The target is a bacterial protein annotated as hypervirulence associated protein TUDOR domain-containing protein.

Target sequence: MADKEFTAGEEVSWKSHGNNVKGKVEKKITSDTEAAGRTVRASTDEPQYLVRSDKTGKDAVHKPGALRRRGK

Starting antibody Fv, numbered sequentially along each chain: VH: EVKLVESGGGLVKPGGSLKLSCAASGFTLSKYEMSWIRQTPEKRLEWVATIGSLSGFPYYPDSVKGRFTISKDNARNTLYLQMSSLRSGDTALYYCTRNAGVYHGLDVWGQGTTVTVSS VL: DVLMTQTPLSLPVSLGDQASISCRSSQSLDDPEFGSQLEWYLQKPGQSPKLLIYKVSSRASGVPDRFSGSGSGTDFTLKISRVEAEDLGVYYCFQDSKLPYTFGSGTKLEIK

The two are predicted to dock like this:
């Protein structure tokens, strides 16, 4: 199975406080940066993803394993 | 010192276009979610546009969608609002604002730049 | 769209009074991931709005402890325990829990 990789605009979901949150991938993060109000540790080998909630419009950052592709 | 300075406001006829600028200093604009908020002559505050911190993905209310474009130039540390198809209801004082990080509110506001749409 | 209704529209006070301003949303602002995103801003005459309270009850940096926010769901309150002259102006609530983001109509705090 290929490693999970997502592209900008892709529909995803993740868990928060026992609930599924629906949203979209905004950006793959491949280097250390500030995002969603925190320091994000990332590299090309260990990327993270900036996602945005469909309901709230708010950003979050998740590792690939925390995201699930929706639909299709 | 963290500061936002808007410019580019003026008088424009209905149907016209105008581009607002917002120069940021004291912080790196790309690290923050940025928004335009406007204040009507009746003193109502209205959200106009938001651009994501890293993504550049913009969001708009239906009232301006298709007419306004928020954008940024990270090299110049500057936020923009391109406005087109302007109408009298767009007359307002336009503020550039910074979100204070994850859900900490709009913690920095500029002084605003006035847009007047009048025949 | 979430309608934000503020009451009262005008609140005359004497200095030293307690003041209470209500903000009611037409839909719940509760969110399991991000919490309720309800904020309060003060716009003093001739100035830009300034953030007072975020996340319903958290005071922004430099905001005196006489300001407190509370509420959940659809009902939110800003209280000022002892009004000072510097507190006069227009107070706005703002929700950014649900797109499109919306402000209340404002409450003018003024001297009797």
């Amino acid at each position: 199975m290929a490693d999970k990789e997502f592209t900008a605009g892709e529909e995803v979901s993740w868990k928060s406080h026992g609930n599924n949150v629906k949203g979209k991938v905004e950006k793959k993060i491949t280097s250390d940066t500030e995002a969603a109000g925190r320091t994000v540790r990332a590299s090309t080998d260990e990327p993270q993803y900036l996602v945005r909630s469909d309901k709230t419009g708010k950003d979050a950052v998740h590792k690939p394993g925390a995201l699930r592709r929706r639909g299709k | 010192e963290v500061k936002l300075v808007e410019s580019g406001g003026g008088l424009v006829k209905p149907g016209g276009s105008l581009k607002l600028s917002c120069a940021a200093s004291g912080f790196t604009l790309s690290k923050y979610e940025m928004s335009w908020i406007r204040q009507t002559p009746e003193k109502r505050l209205e959200w106009v546009a938001t651009i994501g911190s890293l993504s550049g993905f913009p969001y708009y209310p239906d009232s301006v969608k298709g007419r306004f474009t928020i954008s940024k130039d990270n090299a110049r540390n500057t936020l923009y609002l391109q406005m087109s198809s302007l109408r009298s209801g767009d007359t307002a004082l336009y503020y550039c604002t910074r979100n204070a990080g994850v859900y900490h509110g709009l913690d920095v506001w500029g002084q605003g730049t006035t847009v007047t749409v009048s025949s | 769209d979430v309608l934000m209704t503020q009451t009262p529209l005008s609140l005359p006070v004497s200095l030293g009074d307690q003041a209470s301003i209500s903000c009611r949303s037409s839909q719940s602002l509760d969110d399991p991931e991000f919490g309720s995103q309800l904020e309060w801003y003060l716009q003093k005459p001739g100035q830009s709005p300034k953030l007072l309270i975020y996340k319903v009850s958290s005071r922004a940096s430099g905001v005196p402890d006489r300001f407190s926010g509370s509420g959940s769901g659809t009902d939110f309150t800003l209280k000022i325990s002892r009004v000072e002259a510097e507190d006069l102006g227009v107070y706005y609530c703002f929700q950014d829990s649900k797109l499109p983001y919306t402000f209340g109509s404002g409450t003018k705090l003024e001297i009797k």

All structures and binding effects described here are computed, not measured.

Round 1 combines heavy-chain F57Y with light-chain F34L and Y101L, and predicted binding is reduced. Originally, heavy-chain Phe57 rests against target Ala8 and Glu26, light-chain Phe34 against target Thr56 and Lys58, and light-chain Tyr101 hydrogen-bonds to the target's Thr56 backbone. The variant cannot be placed reliably on the target. Removing two neighboring aromatic rings may be costly, but no mutation is tested alone.

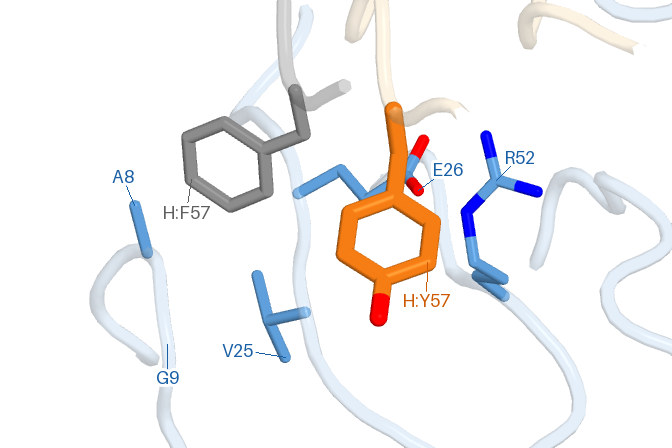
Heavy-chain F57Y near target Ala8, Glu26 and Arg52, with the old side chain gray, the new one orange and target residues blue. In every panel, a dashed line is a polar contact in that particular model; the text counts only contacts that most of the models share.

Round 2 tries heavy-chain F57W and Y103D with light-chain D31Y and P32S. This ranks worse, again without a dependable pose. Light-chain Asp31 had formed a salt bridge with target Lys55, which tyrosine cannot do, and light-chain Pro32 had contacted target His17 and Asn19. Losing that charge pair or proline's rigidity could unsettle CDR-L1.

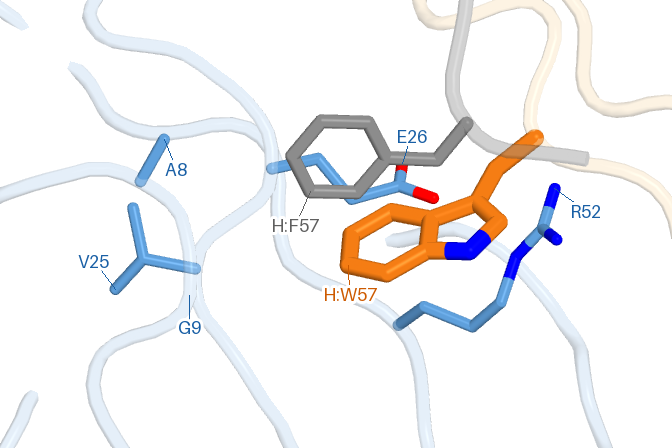
Heavy-chain F57W near target Ala8, Glu26 and Arg52.

In round 3, heavy-chain G52V joins light-chain E33K, K98T and Y101N, reducing predicted binding. Heavy-chain Gly52 and light-chain Lys98 had only grazed the target, whereas light-chain Glu33 had hydrogen-bonded to target Trp14 and Ser16. Lysine reverses its charge, and asparagine removes the light-chain Tyr101 ring from target Thr56. With no trustworthy pose, these remain only suspects.

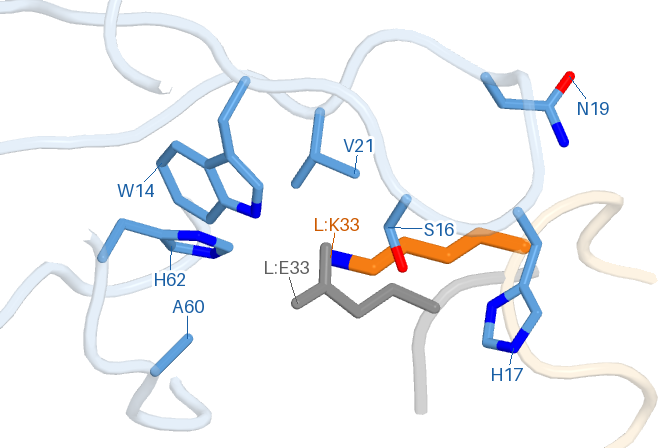
Light-chain E33K near target Trp14, Ser16 and His17.

Round 4 pairs heavy-chain L54W with light-chain S97Q and ranks worse. Heavy-chain Leu54, in CDR-H2, had nestled against target Lys27, Ile29 and Ala35, while light-chain Ser97 had hardly any contact. Tryptophan may be too bulky for a patch that suits leucine, although the complex is too uncertain to show it.

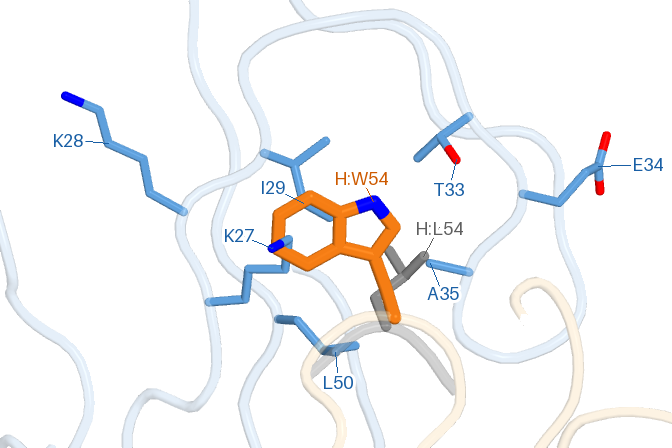
Heavy-chain L54W, overlaid on the earlier design's pose, near target Lys27, Ile29 and Ala35.

Round 5 introduces heavy-chain F57K and light-chain S97T, leaving predicted binding essentially unchanged. Heavy-chain Lys57 gives up phenylalanine's contact with target Ala8, but still lies against Glu26 and gains a backbone hydrogen bond with Arg52. Light-chain Thr97 stays as peripheral as serine. A ring at heavy-chain position 57 appears dispensable.

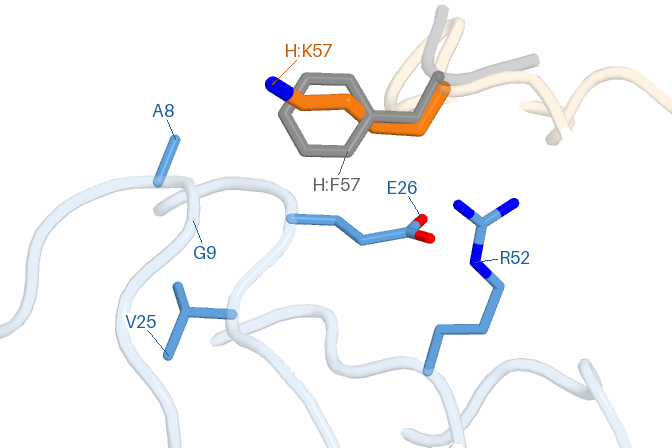
Heavy-chain F57K near target Ala8, Glu26 and Arg52.

With heavy-chain S55K and light-chain D96Q, round 6 ranks about level. Heavy-chain position 55 loses its hydrogen bond to target Glu26, and light-chain position 96 trades a salt bridge with target Lys58 for a hydrogen bond. Heavy-chain Glu33 now pairs with that lysine, perhaps compensating, while light-chain Asp31 loses its bridge to target Lys55.

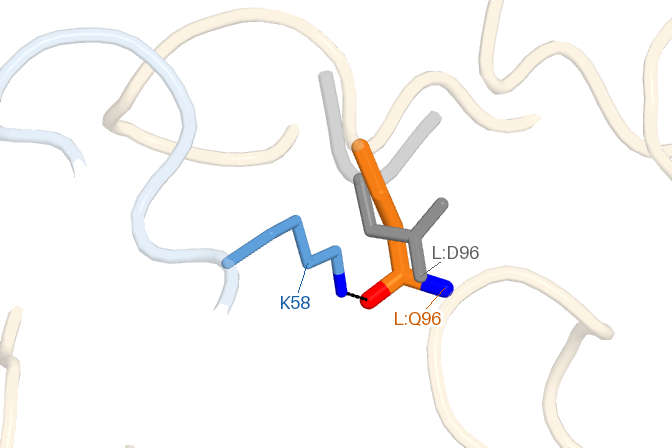
Light-chain D96Q beside target Lys58.

Round 7 tests heavy-chain Y103V and light-chain E33V, and predicted binding holds steady. Heavy-chain Tyr103 had little contact to lose. Light-chain Val33 still touches target Ser16 but lacks glutamate's hydrogen bonds to Trp14 and Ser16. New backbone hydrogen bonds between the antibody and target Lys58 may offset this.

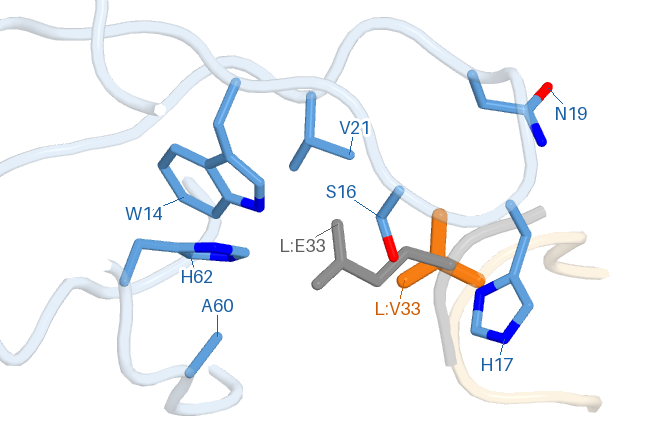
Light-chain E33V near target Trp14 and Ser16.

Round 8 brings heavy-chain G52L and F57W together with light-chain D30S. The ranking hardly moves. Heavy-chain Trp57 leans on target Arg52 instead of Ala8 and Glu26, heavy-chain Leu52 only skims the surface, and light-chain Ser30 makes no lasting contact. Since F57W is tolerated here, it seems unlikely to explain round 2 by itself.

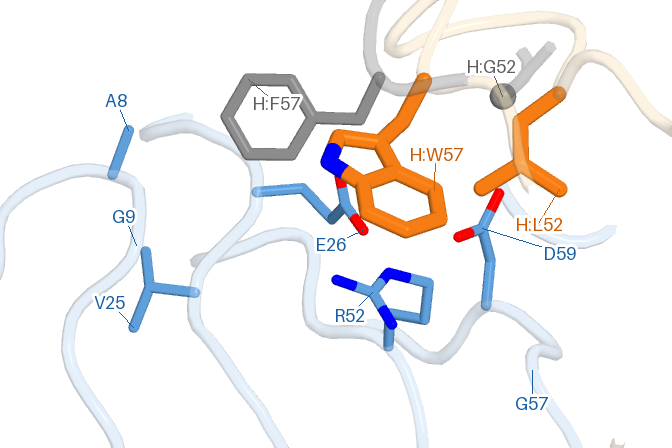
Heavy-chain F57W and G52L near target Glu26, Arg52, Gly57 and Asp59.

Round 9 applies heavy-chain E33G and V102L with light-chain S97E. Predicted binding is reduced, and no reliable pose emerges. Heavy-chain Val102 had touched target Ala36, and heavy-chain Glu33 had formed a salt bridge with target Arg52. Glycine erases that bridge, a plausible cause, though either companion mutation could contribute. The starting antibody remains the best design so far.

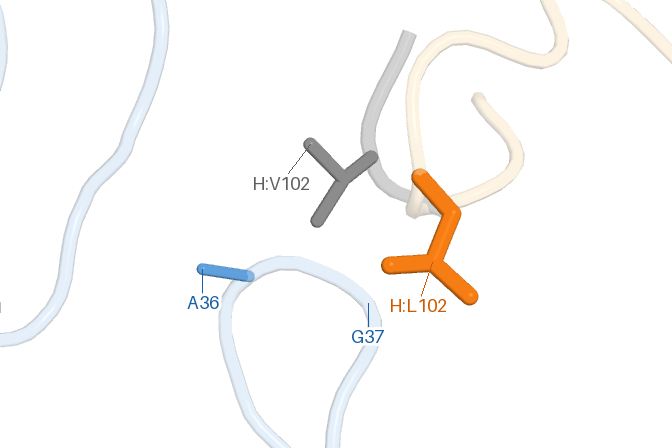
Heavy-chain V102L, overlaid on the earlier design's pose, near target Ala36 and Gly37.

Round 10 combines heavy-chain G101R and light-chain D96A, and predicted binding improves. Where glycine made no stable contact, heavy-chain Arg101 reaches from CDR-H3 to form a salt bridge with target Glu34. Light-chain Ala96 gives up aspartate's salt bridge with target Lys58 and makes a backbone hydrogen bond to it. The new charge pair may outweigh the lost one, but the effects are not separated. Both mutations are carried forward.

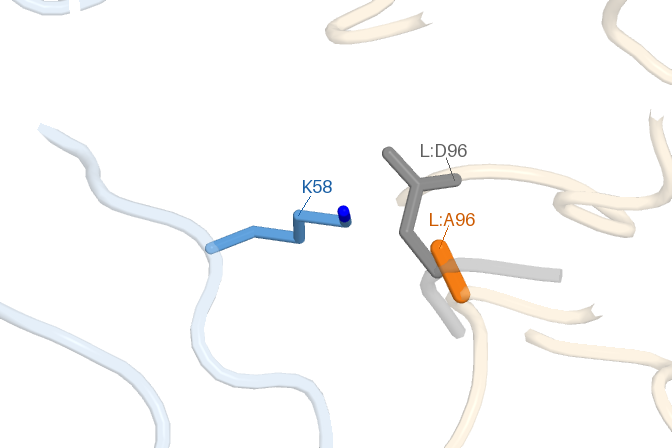
Light-chain D96A beside target Lys58.

Round 11 adds heavy-chain L54D and light-chain E33A, ranking worse than the new best design so far. Heavy-chain Leu54 had been packed against target Lys27, Ile29 and Leu50; aspartate only brushes Lys27, Thr33 and Glu34. Light-chain Ala33 replaces glutamate's contacts at target Ser16 with backbone hydrogen bonds to Ser16 and His17. Because valine was tolerated there, placing a charge on the hydrophobic patch looks the likelier problem.

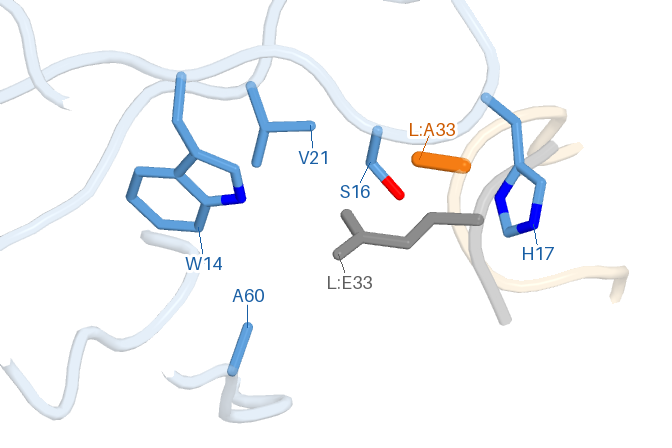
Light-chain E33A near target Trp14, Ser16 and His17.

Round 12 makes heavy-chain Y59F and H104Y plus light-chain F34R, and predicted binding is greatly improved. Heavy-chain Phe59 loses tyrosine's hydrogen bonds to target Arg52 and Gly57 but packs against both. Heavy-chain Tyr104 packs on and hydrogen-bonds to target Asp59, which histidine scarcely reached. Light-chain Arg34 gives up phenylalanine's contact with target Thr56, stays against Lys58 and hydrogen-bonds to the Asp59 backbone. Engaging this strand from both chains with long hydrogen-bond donors may explain the gain. All three mutations are kept.

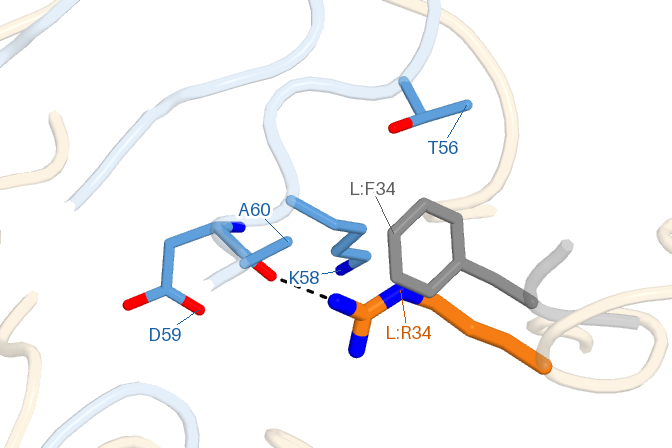
Light-chain F34R near target Thr56, Lys58 and Asp59.

In round 13, light-chain P32V and K98W leave predicted binding much the same. Light-chain Val32 touches target His17 as proline did, and light-chain Trp98 covers target Lys55 and Thr56, which lysine only grazed. Meanwhile, heavy-chain Tyr104 stops packing on target Asp59. The added surface brings no net benefit, and neither mutation is kept.

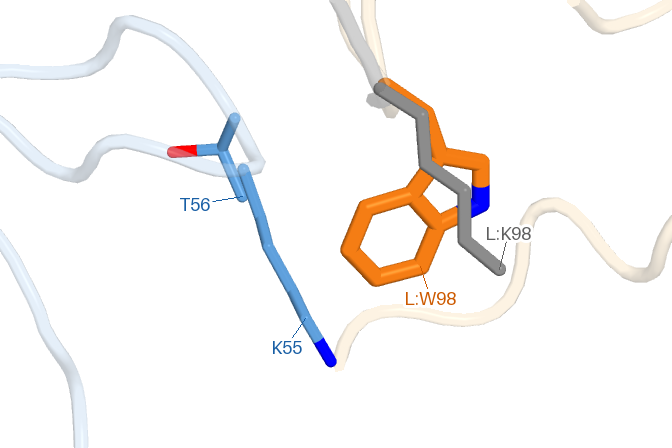
Light-chain K98W near target Lys55 and Thr56.

Round 14 tries heavy-chain G105A with light-chain R34K, A96D and K98W. It ranks better. Light-chain Lys34 preserves arginine's contacts, restored light-chain Asp96 recovers its salt bridge with target Lys58, and light-chain Trp98 packs on target Lys55. That lysine also gains a salt bridge from light-chain Asp31 and a backbone hydrogen bond with light-chain Asp30. Heavy-chain Ala105, like glycine, stays off the target. Fuller engagement of both target lysines may outweigh small losses around Ser16 and His17, though no single mutation can be credited. All four are carried forward.

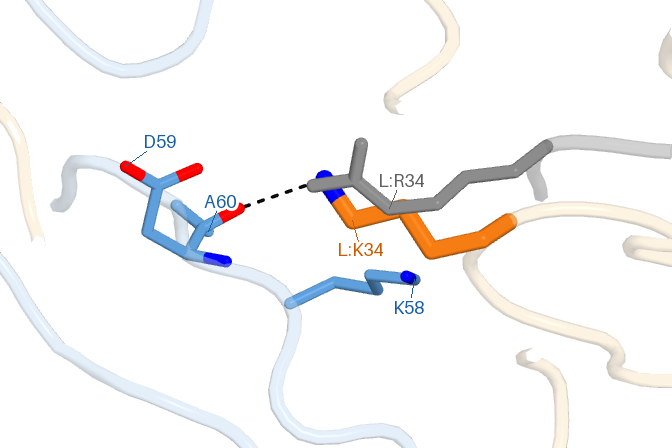
Light-chain R34K near target Lys58, Asp59 and Ala60.

Round 15 pairs heavy-chain R101W with light-chain Y101F. Predicted binding is sharply reduced, with no credible pose. In the best design so far, heavy-chain Arg101 no longer bridges to target Glu34 and only brushes Gly37, whereas light-chain Tyr101 hydrogen-bonds to target Lys58 and the Thr56 backbone. Phenylalanine lacks the hydroxyl, as did the earlier leucine and asparagine, so that group may be important. A bulky tryptophan disturbing CDR-H3 is another possibility.

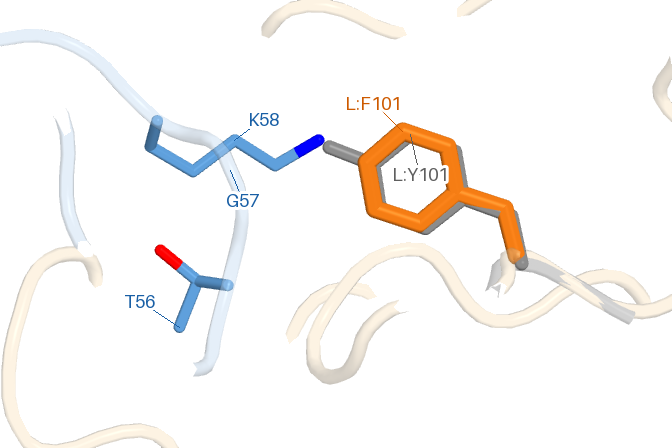
Light-chain Y101F, overlaid on the earlier design's pose, near target Thr56, Gly57 and Lys58.

The best design overall comes from round 14 and ranks far better than the start, with a confidently predicted interface. It carries heavy-chain Y59F, G101R, H104Y and G105A and light-chain F34K and K98W.

Final sequence: VH: EVKLVESGGGLVKPGGSLKLSCAASGFTLSKYEMSWIRQTPEKRLEWVATIGSLSGFPFYPDSVKGRFTISKDNARNTLYLQMSSLRSGDTALYYCTRNARVYYALDVWGQGTTVTVSS VL: DVLMTQTPLSLPVSLGDQASISCRSSQSLDDPEKGSQLEWYLQKPGQSPKLLIYKVSSRASGVPDRFSGSGSGTDFTLKISRVEAEDLGVYYCFQDSWLPYTFGSGTKLEIK

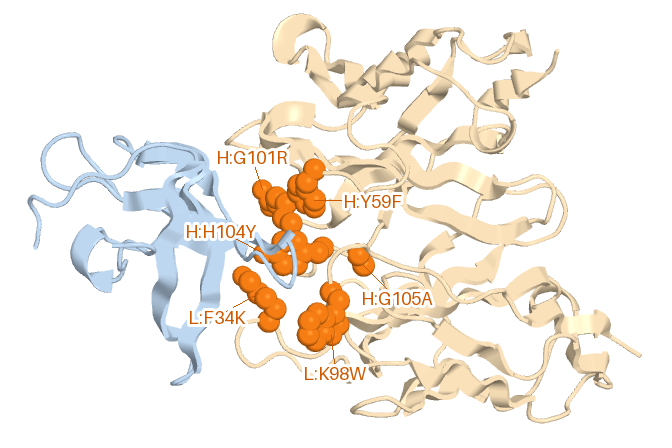
The whole final complex, with the target pale blue, the antibody pale orange and side chains that differ from the start as orange spheres.

The predictions favor an antibody that surrounds the target's Lys55 to Asp59 segment. On the light chain, that means acidic side chains at 31 and 96 facing the two lysines, though substitutes at 96 are tolerated, along with arginine or lysine at 34 and tyrosine at 101. Light-chain Leu99 and Trp98 add packing, while light-chain Pro32 and Glu33 cover the more forgiving area around target Trp14 to Asn19.

On the heavy chain, the predictions favor tyrosine at 104 to hydrogen-bond with target Asp59, glutamate at 33 and an aromatic ring at 59 against target Arg52, and leucine at 54 on the patch around target Ile29 and Leu50. Arginine at 101 is part of the best design, although its salt bridge does not persist, and position 57 accepts varied side chains.

Going by the predictions, avoid charge or extra bulk at heavy-chain 54, removing the heavy-chain Glu33 or light-chain Asp31 carboxylate, and replacing light-chain Tyr101. Each warning comes from mutations tested in combination, so it remains an inference.